# Substitutions in a minibinder against a Nudix hydrolase domain

An arginine stands out on a loop of the target, a Nudix hydrolase domain-containing protein from the Rhizobium/Agrobacterium group. It offers a binder a positive charge, hydrogen-bonding groups and a long side chain to lie against. Here an 81-residue minibinder addresses that site, and each variant is made from and compared with the working design, the best one so far. Every structure, and every gain, loss or lack of change in binding, is a computational estimate rather than a measurement.

Target sequence: MPKKKNKTYLGQLAEAADKLFHGQAVDQYAAICYRRRPDSQAIEVLLITSRETGRWVIPKGWAMDKRLPHQVAEREAWEEAGVKGKAKKKPFGYYTYLKTLDTGGKVPSIVQVHLVEVVALQTEFKEKGQRSIAWFPPHEAATHVREPELKGLLGKVESLLGRQATGGTVDRKAS

Starting binder: MELREELEEKIEEARELLAEEDEYSPEERALFIAGAMVLFLARYDITDPEAIEVLREEIARPGPDSAEKIVAALERLLREA

In silico complex, binder last:
């Protein structure tokens, strides 16, 4: 099947690679929404199902006019999962997902991830009923997602947050 | 964070992905590794022509050897770091 009329399949891939080399490849922002169980101190993270594939993913969406990246992550968490939370402005990390082209080929695309501390869960939100929503320990969440770098990001959540939440004395030792 | 240390981490992650057979096709594996490498090069402003050419070729025509070719490019960068 021929590629898009403006550009060949190879030309489209070359453009994507060039954008990534110049640091302009991020086109989506995502939220790792986390909470701490009050009685167990366990960290949990939120996953939702993709409407397209049914696979477990984290909330994500495109850049928005007049919104900073972490504000996009906050908004997508609200719209897709009913999470009202506070996103950290500093990116937590990045992961690659594979975007399927109209020609059936795939190209890597980069998602910027922000941690979102859950403040409240809403019962009414834009995509209510359209996706499954579930909470997992971070290491278990990592087994459910497909993207290798996202597995790694989820795995790092507990080590960064669990220590601070389980031990006030650890806060004293801040290096 | 040091370039060498982060590059070692990326190589280790890629090798772990190569060891897991049933979750990804060989082509998908290569593309995931390619994405990680492109991000790494962009973050550190690396413009090594050989690494860039390997990325372009393997992203354009992913095949069963693509992931190992990309890992080899990372390993070469590590030796030079």
């Amino acid at each position: 099947m021929p590629k898009k009329k403006n550009k060949t399949y190879l030309g489209q891939l070359a453009e994507a690679a060039d954008k990534l080399f110049h640091g302009q490849a991020v086109d989506q922002y995502a939220a790792i929404c986390y909470r701490r169980r009050p009685d167990s101190q366990a960290i949990e993270v939120l996953l939702i199902t993709s409407r397209e594939t049914g696979r477990w993913v984290i909330p994500k969406g495109w850049a928005m006019d007049k919104r900073l990246p972490h504000q996009v992550a906050e908004r997508e968490a609200w719209e897709e999962a009913g999470v009202k939370g506070k996103a950290k402005k500093k990116p937590f990390g990045y992961y690659t997902y594979l975007k399927t082209l109209d020609t059936g080929g795939k190209v890597p695309s980069i998602v910027q991830v922000h941690l979102v501390e859950v403040v409240a869960l809403q019962t009414e939100f834009k995509e209510k009923g359209q996706r499954s929503i579930a909470w997992f320990p971070p290491h278990e969440a990592a087994t459910h997602v497909r993207e290798p770098e996202l597995k790694g990001l989820l795995g790092k959540v507990e080590s960064l947050l669990g220590r601070q939440a389980t031990g006030g004395t650890v806060d004293r030792k801040a290096s | 964070m040091e370039l060498r240390e982060e590059l070692e981490e990326k190589i280790e992650e890629a090798r772990e992905l190569l060891a897991e057979e049933d979750e990804y096709s060989p082509e998908e594996r290569a593309l995931f590794i390619a994405g990680a490498m492109v991000l790494f090069l962009a973050r550190y402003d690396i413009t090594d022509p050989e690494a860039i050419e390997v990325l372009r070729e393997e992203i354009a025509r992913p095949g069963p050897d693509s992931a190992e070719k990309i890992v080899a490019a990372l390993e070469r960068l590590l030796r030079e770091a």

In the starting model, the binder's loop residues Glu23 and Tyr24 meet that arginine, Arg146. The binder's second helix lies across the target's strands, while its first helix touches target Pro148 and its third reaches target Phe21 and Pro108.

## Methionine in place of Ala30

Methionine in place of Ala30, in the second helix, is predicted to make the binder hold the target better. Neither side chain keeps a lasting contact with the target. The binder's nearby Glu28 gains packing against target Lys106, but the contacts offer no direct explanation. Met30 enters the working design.

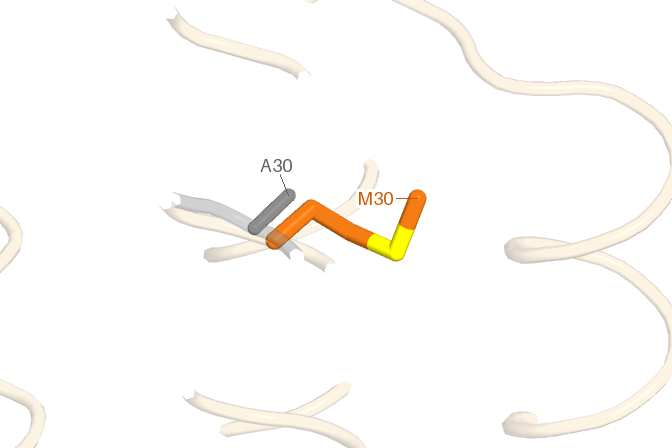
Methionine (orange) replaces Ala30 (gray); target residues, blue in the close-ups, are too distant to be drawn here. The close-ups each come from a single predicted structure, whose polar contacts are dashed; the text counts only contacts that most of the models share.

## Tyrosine in place of Phe32

With tyrosine in place of Phe32, also in the second helix, predicted binding is enhanced. Both rings lie against target Thr96, Leu98, Glu147 and Pro148. Tyrosine preserves the aromatic surface and adds a hydroxyl, which may suit these partly polar surroundings, although no new hydrogen bond appears. Tyr32 is carried forward.

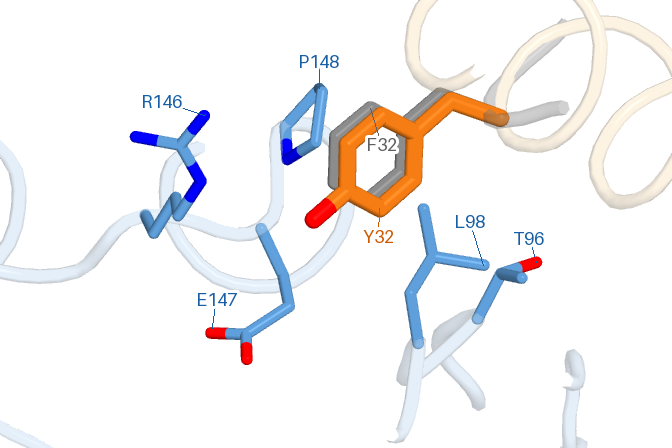
Tyrosine in place of Phe32, with target Thr96, Leu98, Arg146, Glu147 and Pro148.

## Phenylalanine in place of Val38 and serine in place of Leu39

When the second helix carries phenylalanine in place of Val38 and serine in place of Leu39, the modelled interaction benefits. In the working design, Val38 touches only target Leu20, whereas the larger ring also reaches Phe21. Serine keeps leucine's contact with target Ile110 but gives up those with Leu13 and Tyr94, along with a backbone hydrogen bond to Tyr9.

Elsewhere, the binder's Ala36 gains a backbone hydrogen bond to target Thr96 and a contact with Glu149, and the binder's Arg43 settles against target Tyr94. The ring may cover more hydrophobic surface while the small serine lets the helix sit closer, but neither substitution is tested alone. Both are kept.

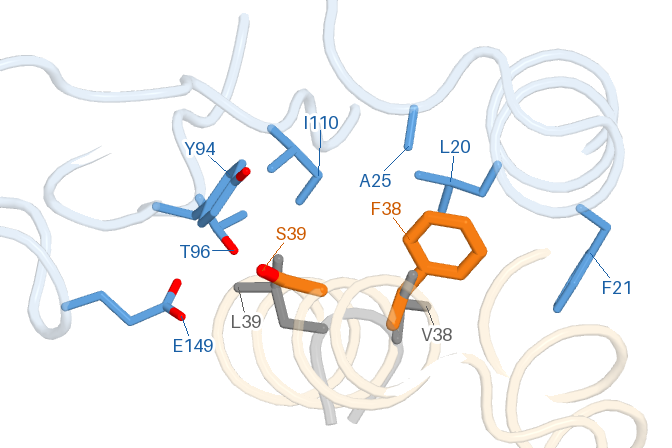
Phenylalanine and serine in place of Val38 and Leu39, with target residues including Leu20, Phe21, Tyr94 and Ile110.

## Glutamate in place of Leu31

Glutamate in place of Leu31, in the second helix, makes the binder's expected binding far worse. Leucine rests against target Leu98 and Lys106. Glutamate touches both and even forms a salt bridge with the lysine, but the binder shifts. Its Glu28 loses both the Lys106 salt bridge and the Leu98 contact, and its Glu27 loses a hydrogen bond to target Tyr9. The new carboxylate probably competes for the lysine and sits poorly beside a hydrophobic side chain. Leu31 stays.

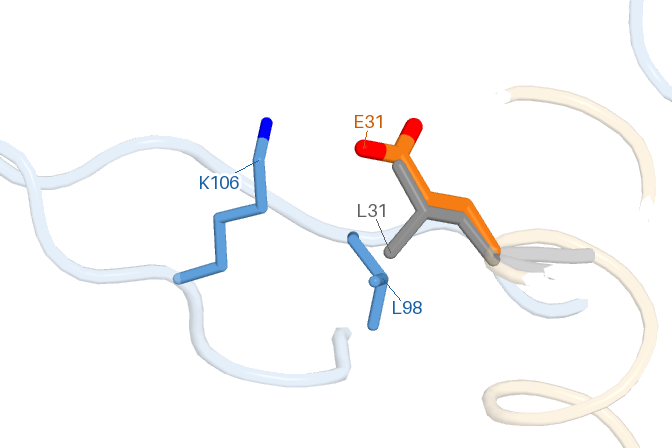
Glutamate in place of Leu31, with target Leu98 and Lys106 and the old binder laid onto the new pose.

## Lysine in place of Glu28

With lysine in place of Glu28, early in the second helix, predicted binding is greatly reduced. Glutamate lies against target Leu98 and Lys106 and forms salt bridges with both Lys106 and Arg146. The variant cannot be placed reliably on the target, so its contacts are unknown. Repulsion is the likely cause, since a positive charge would sit between two others. The working design retains Glu28.

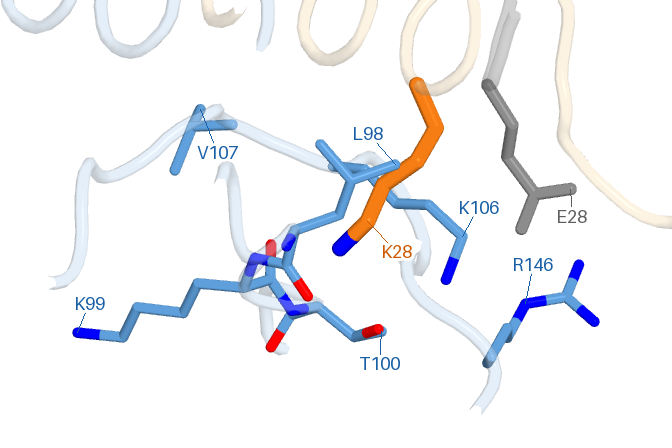
Lysine in place of Glu28, laid onto the earlier design's pose, with target residues including Leu98, Lys106 and Arg146.

## Isoleucine in place of Tyr24

With isoleucine in place of Tyr24, in the binder's loop, the computed interaction suffers badly. Tyrosine lies against target Arg146 and Pro148 and forms a hydrogen bond to the arginine's backbone. Isoleucine, shorter and without a hydroxyl, keeps no stable contact. The binder moves, losing the hydrogen bonds from its Glu23 backbone to target Arg146 and from its Glu27 to target Tyr9. Tyrosine appears to anchor the loop, and it remains.

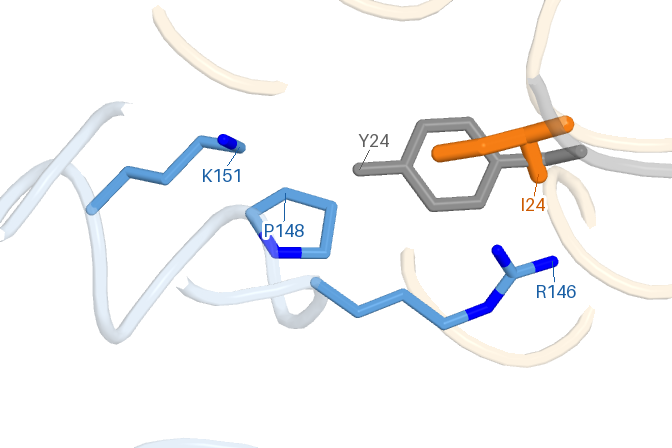
Isoleucine in place of Tyr24, with target Arg146, Pro148 and Lys151.

## Leucine in place of Glu28

Leucine in place of Glu28 is predicted to make the binder bind much more weakly. Leucine still touches target Lys106, but both salt bridges and the Leu98 contact disappear. The binder's Glu23 also loses its backbone hydrogen bond to target Arg146, and its Leu31 parts from target Lys106. Since a neutral side chain fares badly, as a positive one does, the negative charge itself seems to matter. Glu28 is kept.

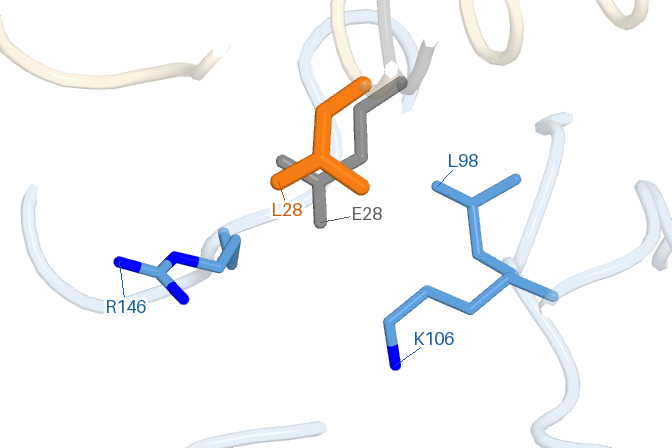
Leucine in place of Glu28, with target Leu98, Lys106 and Arg146.

## Phenylalanine in place of Ile59

With phenylalanine in place of Ile59, in the third helix, modelled binding is reduced. Isoleucine touches target Leu13 in the working design, and the ring extends this to Ala14 and Ala17 on the same target helix. However, the binder's Ala36 loses its contact with target Glu149. The extra bulk may disturb the fit elsewhere, so touching more of the target need not help. Ile59 stays.

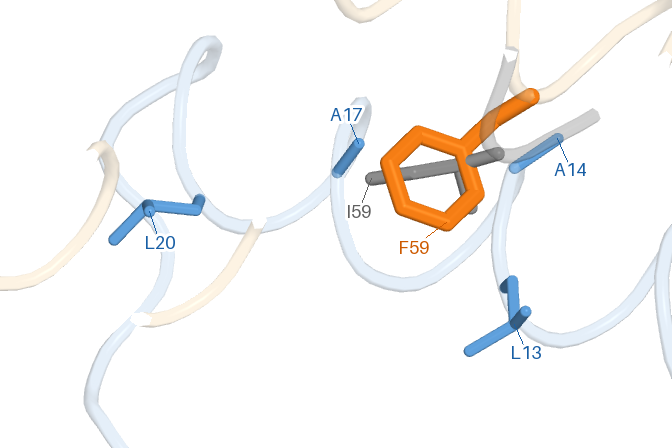
Phenylalanine in place of Ile59, with target Leu13, Ala14, Ala17 and Leu20.

## Methionine in place of Ile52

When the third helix carries methionine in place of Ile52, the predicted interaction is essentially unaffected. Either side chain rests against target Phe21, which suggests that this contact accepts hydrophobic partners of different shapes. The working design keeps isoleucine.

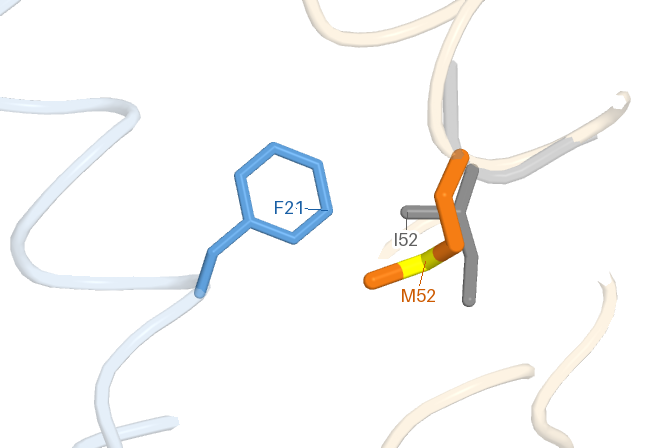
Methionine in place of Ile52, with target Phe21.

## Glutamate in place of Pro26

Glutamate in place of Pro26 makes little difference to the binder's expected binding. The position lies at the beginning of the second helix, where both residues are generally comfortable, and neither engages the target consistently. The substitution is not carried forward.

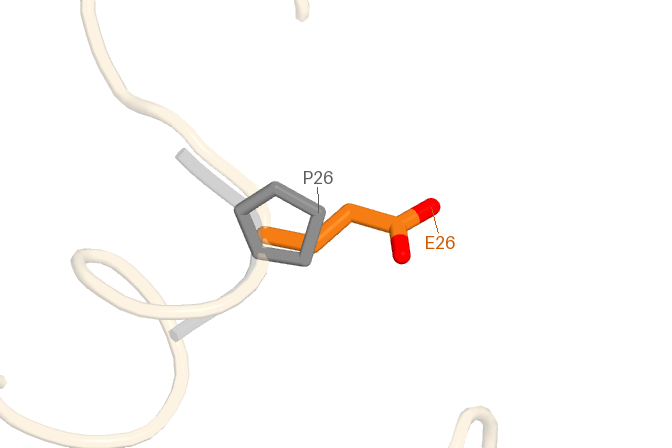
Glutamate in place of Pro26, with no target residue near enough to be drawn.

## Asparagine in place of Tyr32

With asparagine in place of Tyr32, computed binding is sharply reduced. The tyrosine ring spans the space from target Thr96 and Leu98 to Glu147 and Pro148. Asparagine only grazes this region, and the binder adopts a different pose. Because phenylalanine also fills the site, a large ring seems to be the main requirement, and polarity alone cannot replace it. Tyr32 remains.

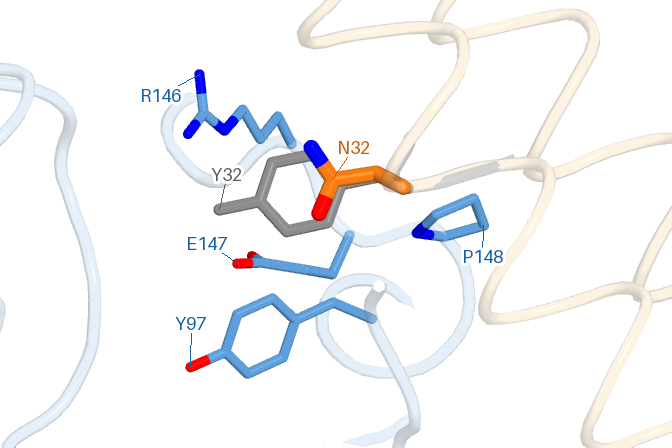
Asparagine in place of Tyr32, with target Tyr97, Arg146, Glu147 and Pro148 and the old binder laid onto the new pose.

## Glutamate in place of Arg43

With glutamate in place of Arg43, late in the second helix, the modelled interaction suffers severely. Arginine lies against target Tyr94, whereas glutamate merely brushes Tyr94 and Phe92. The binder shifts and gains some contacts, including a salt bridge from its Glu6 to target Lys156. Yet its Glu28 loses the salt bridge to target Lys106, its Leu31 leaves that lysine, and its Tyr32 leaves target Thr96. An aromatic ring plausibly prefers the long, positive arginine to a shorter, negative side chain. Arg43 is retained.

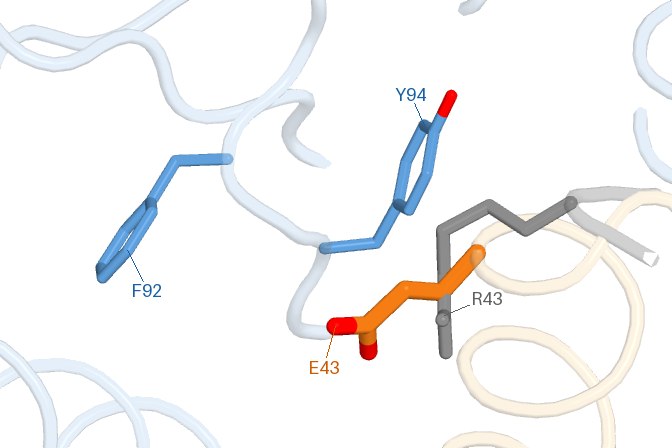
Glutamate in place of Arg43, with target Phe92 and Tyr94.

## Tryptophan in place of Glu13

Tryptophan in place of Glu13, in the first helix, is predicted to make the binder bind better. Glutamate scarcely reaches target Glu149, while tryptophan lies against both Pro148 and Glu149. The binder's Phe38, Ile59 and Ala60 gain contacts with target Ile110, Pro108 and Ala14, respectively, although its Glu9 loses a salt bridge to target Lys156. Proline is a good partner for a broad aromatic face, and removing a negative charge near Glu149 may also help. Trp13 joins the working design.

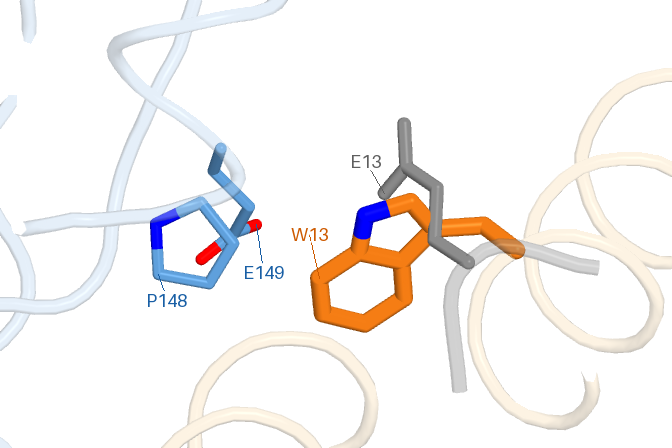
Tryptophan in place of Glu13, with target Pro148 and Glu149.

## Valine in place of Leu31

With valine in place of Leu31, expected binding is greatly reduced. Valine keeps the contact with target Leu98 but no longer reaches Lys106, and the binder shifts. Its Phe38 picks up target Ala17, but its Glu28 loses the salt bridge to target Lys106, its Tyr32 leaves target Leu98, and its Ala36 loses the hydrogen bond to target Thr96. Taken with the glutamate variant, this suggests that the position needs both reach and hydrophobic character. Leu31 stays.

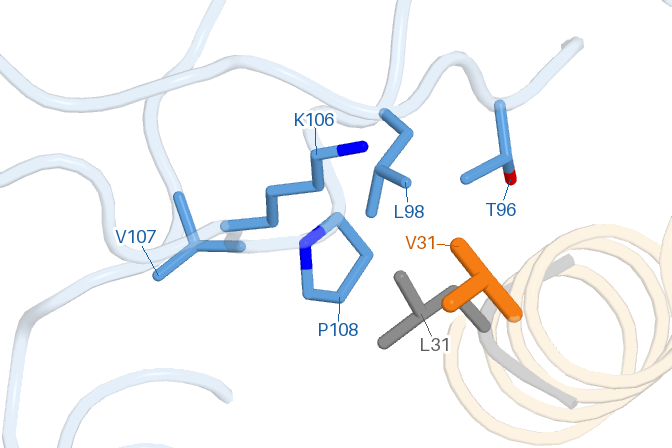
Valine in place of Leu31, with target Thr96, Leu98, Lys106, Val107 and Pro108.

## Methionine in place of Tyr24

When the loop carries methionine in place of Tyr24, the predicted interaction suffers. Methionine still touches target Pro148 but loses both the packing and the hydrogen bond at Arg146. The binder's Glu28 gains packing against target Lys106, while its Glu23 loses a backbone hydrogen bond to target Arg146 and a salt bridge to Lys151. The surviving proline contact may explain why the setback is smaller than with isoleucine. Tyr24 is kept.

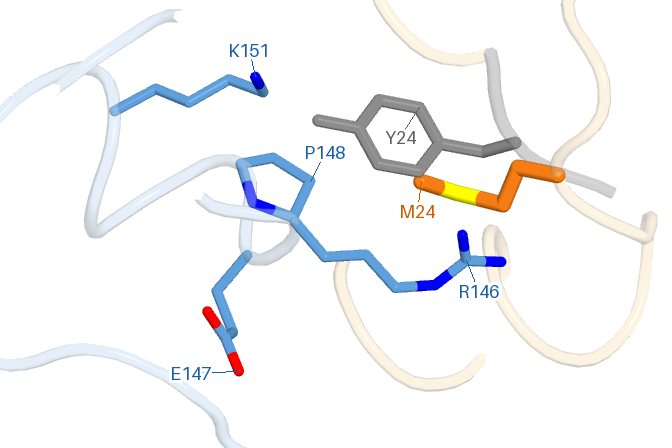
Methionine in place of Tyr24, with target Arg146, Glu147, Pro148 and Lys151.

## The design with Trp13, Met30, Tyr32, Phe38 and Ser39

The best design overall is the variant that adds Trp13 to the earlier Met30, Tyr32, Phe38 and Ser39. It is predicted to bind far better than the starting binder, and its interface is modelled with confidence.

Final binder: MELREELEEKIEWARELLAEEDEYSPEERMLYIAGAMFSFLARYDITDPEAIEVLREEIARPGPDSAEKIVAALERLLREA

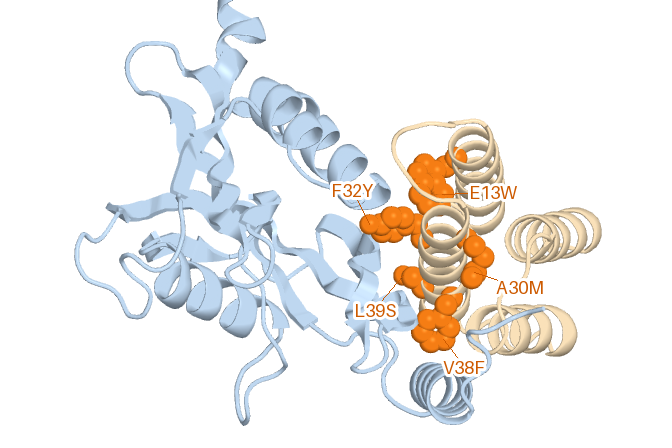
The whole final complex, with the target pale blue, the binder pale orange and the side chains that differ from the start as orange spheres.

## What this target wants from a binder

The predictions favor an interface built on the binder's second helix and the loop before it. Position 28 calls for a negative charge between target Lys106 and Arg146, and position 31 for a hydrophobic side chain long enough to reach target Leu98 and Lys106. Aromatic residues are favored around target Pro148: tryptophan at binder position 13, tyrosine at 32, and tyrosine at 24, where it also bonds to the Arg146 backbone. Arginine at position 43 suits target Tyr94.

Toward the target's hydrophobic Leu20, Phe21 and Ile110, the models favor the binder's Phe38 and Ser39 as a pair, and accept isoleucine or methionine at position 52. They also favor methionine at 30, for no evident reason. They argue against removing or reversing the charge at 28, placing glutamate at 31 or 43, shortening Leu31, giving up the rings at 24 and 32, or enlarging Ile59 to phenylalanine. In these models, a new contact is poor compensation when it displaces the binder from target Leu98, Lys106 and Arg146.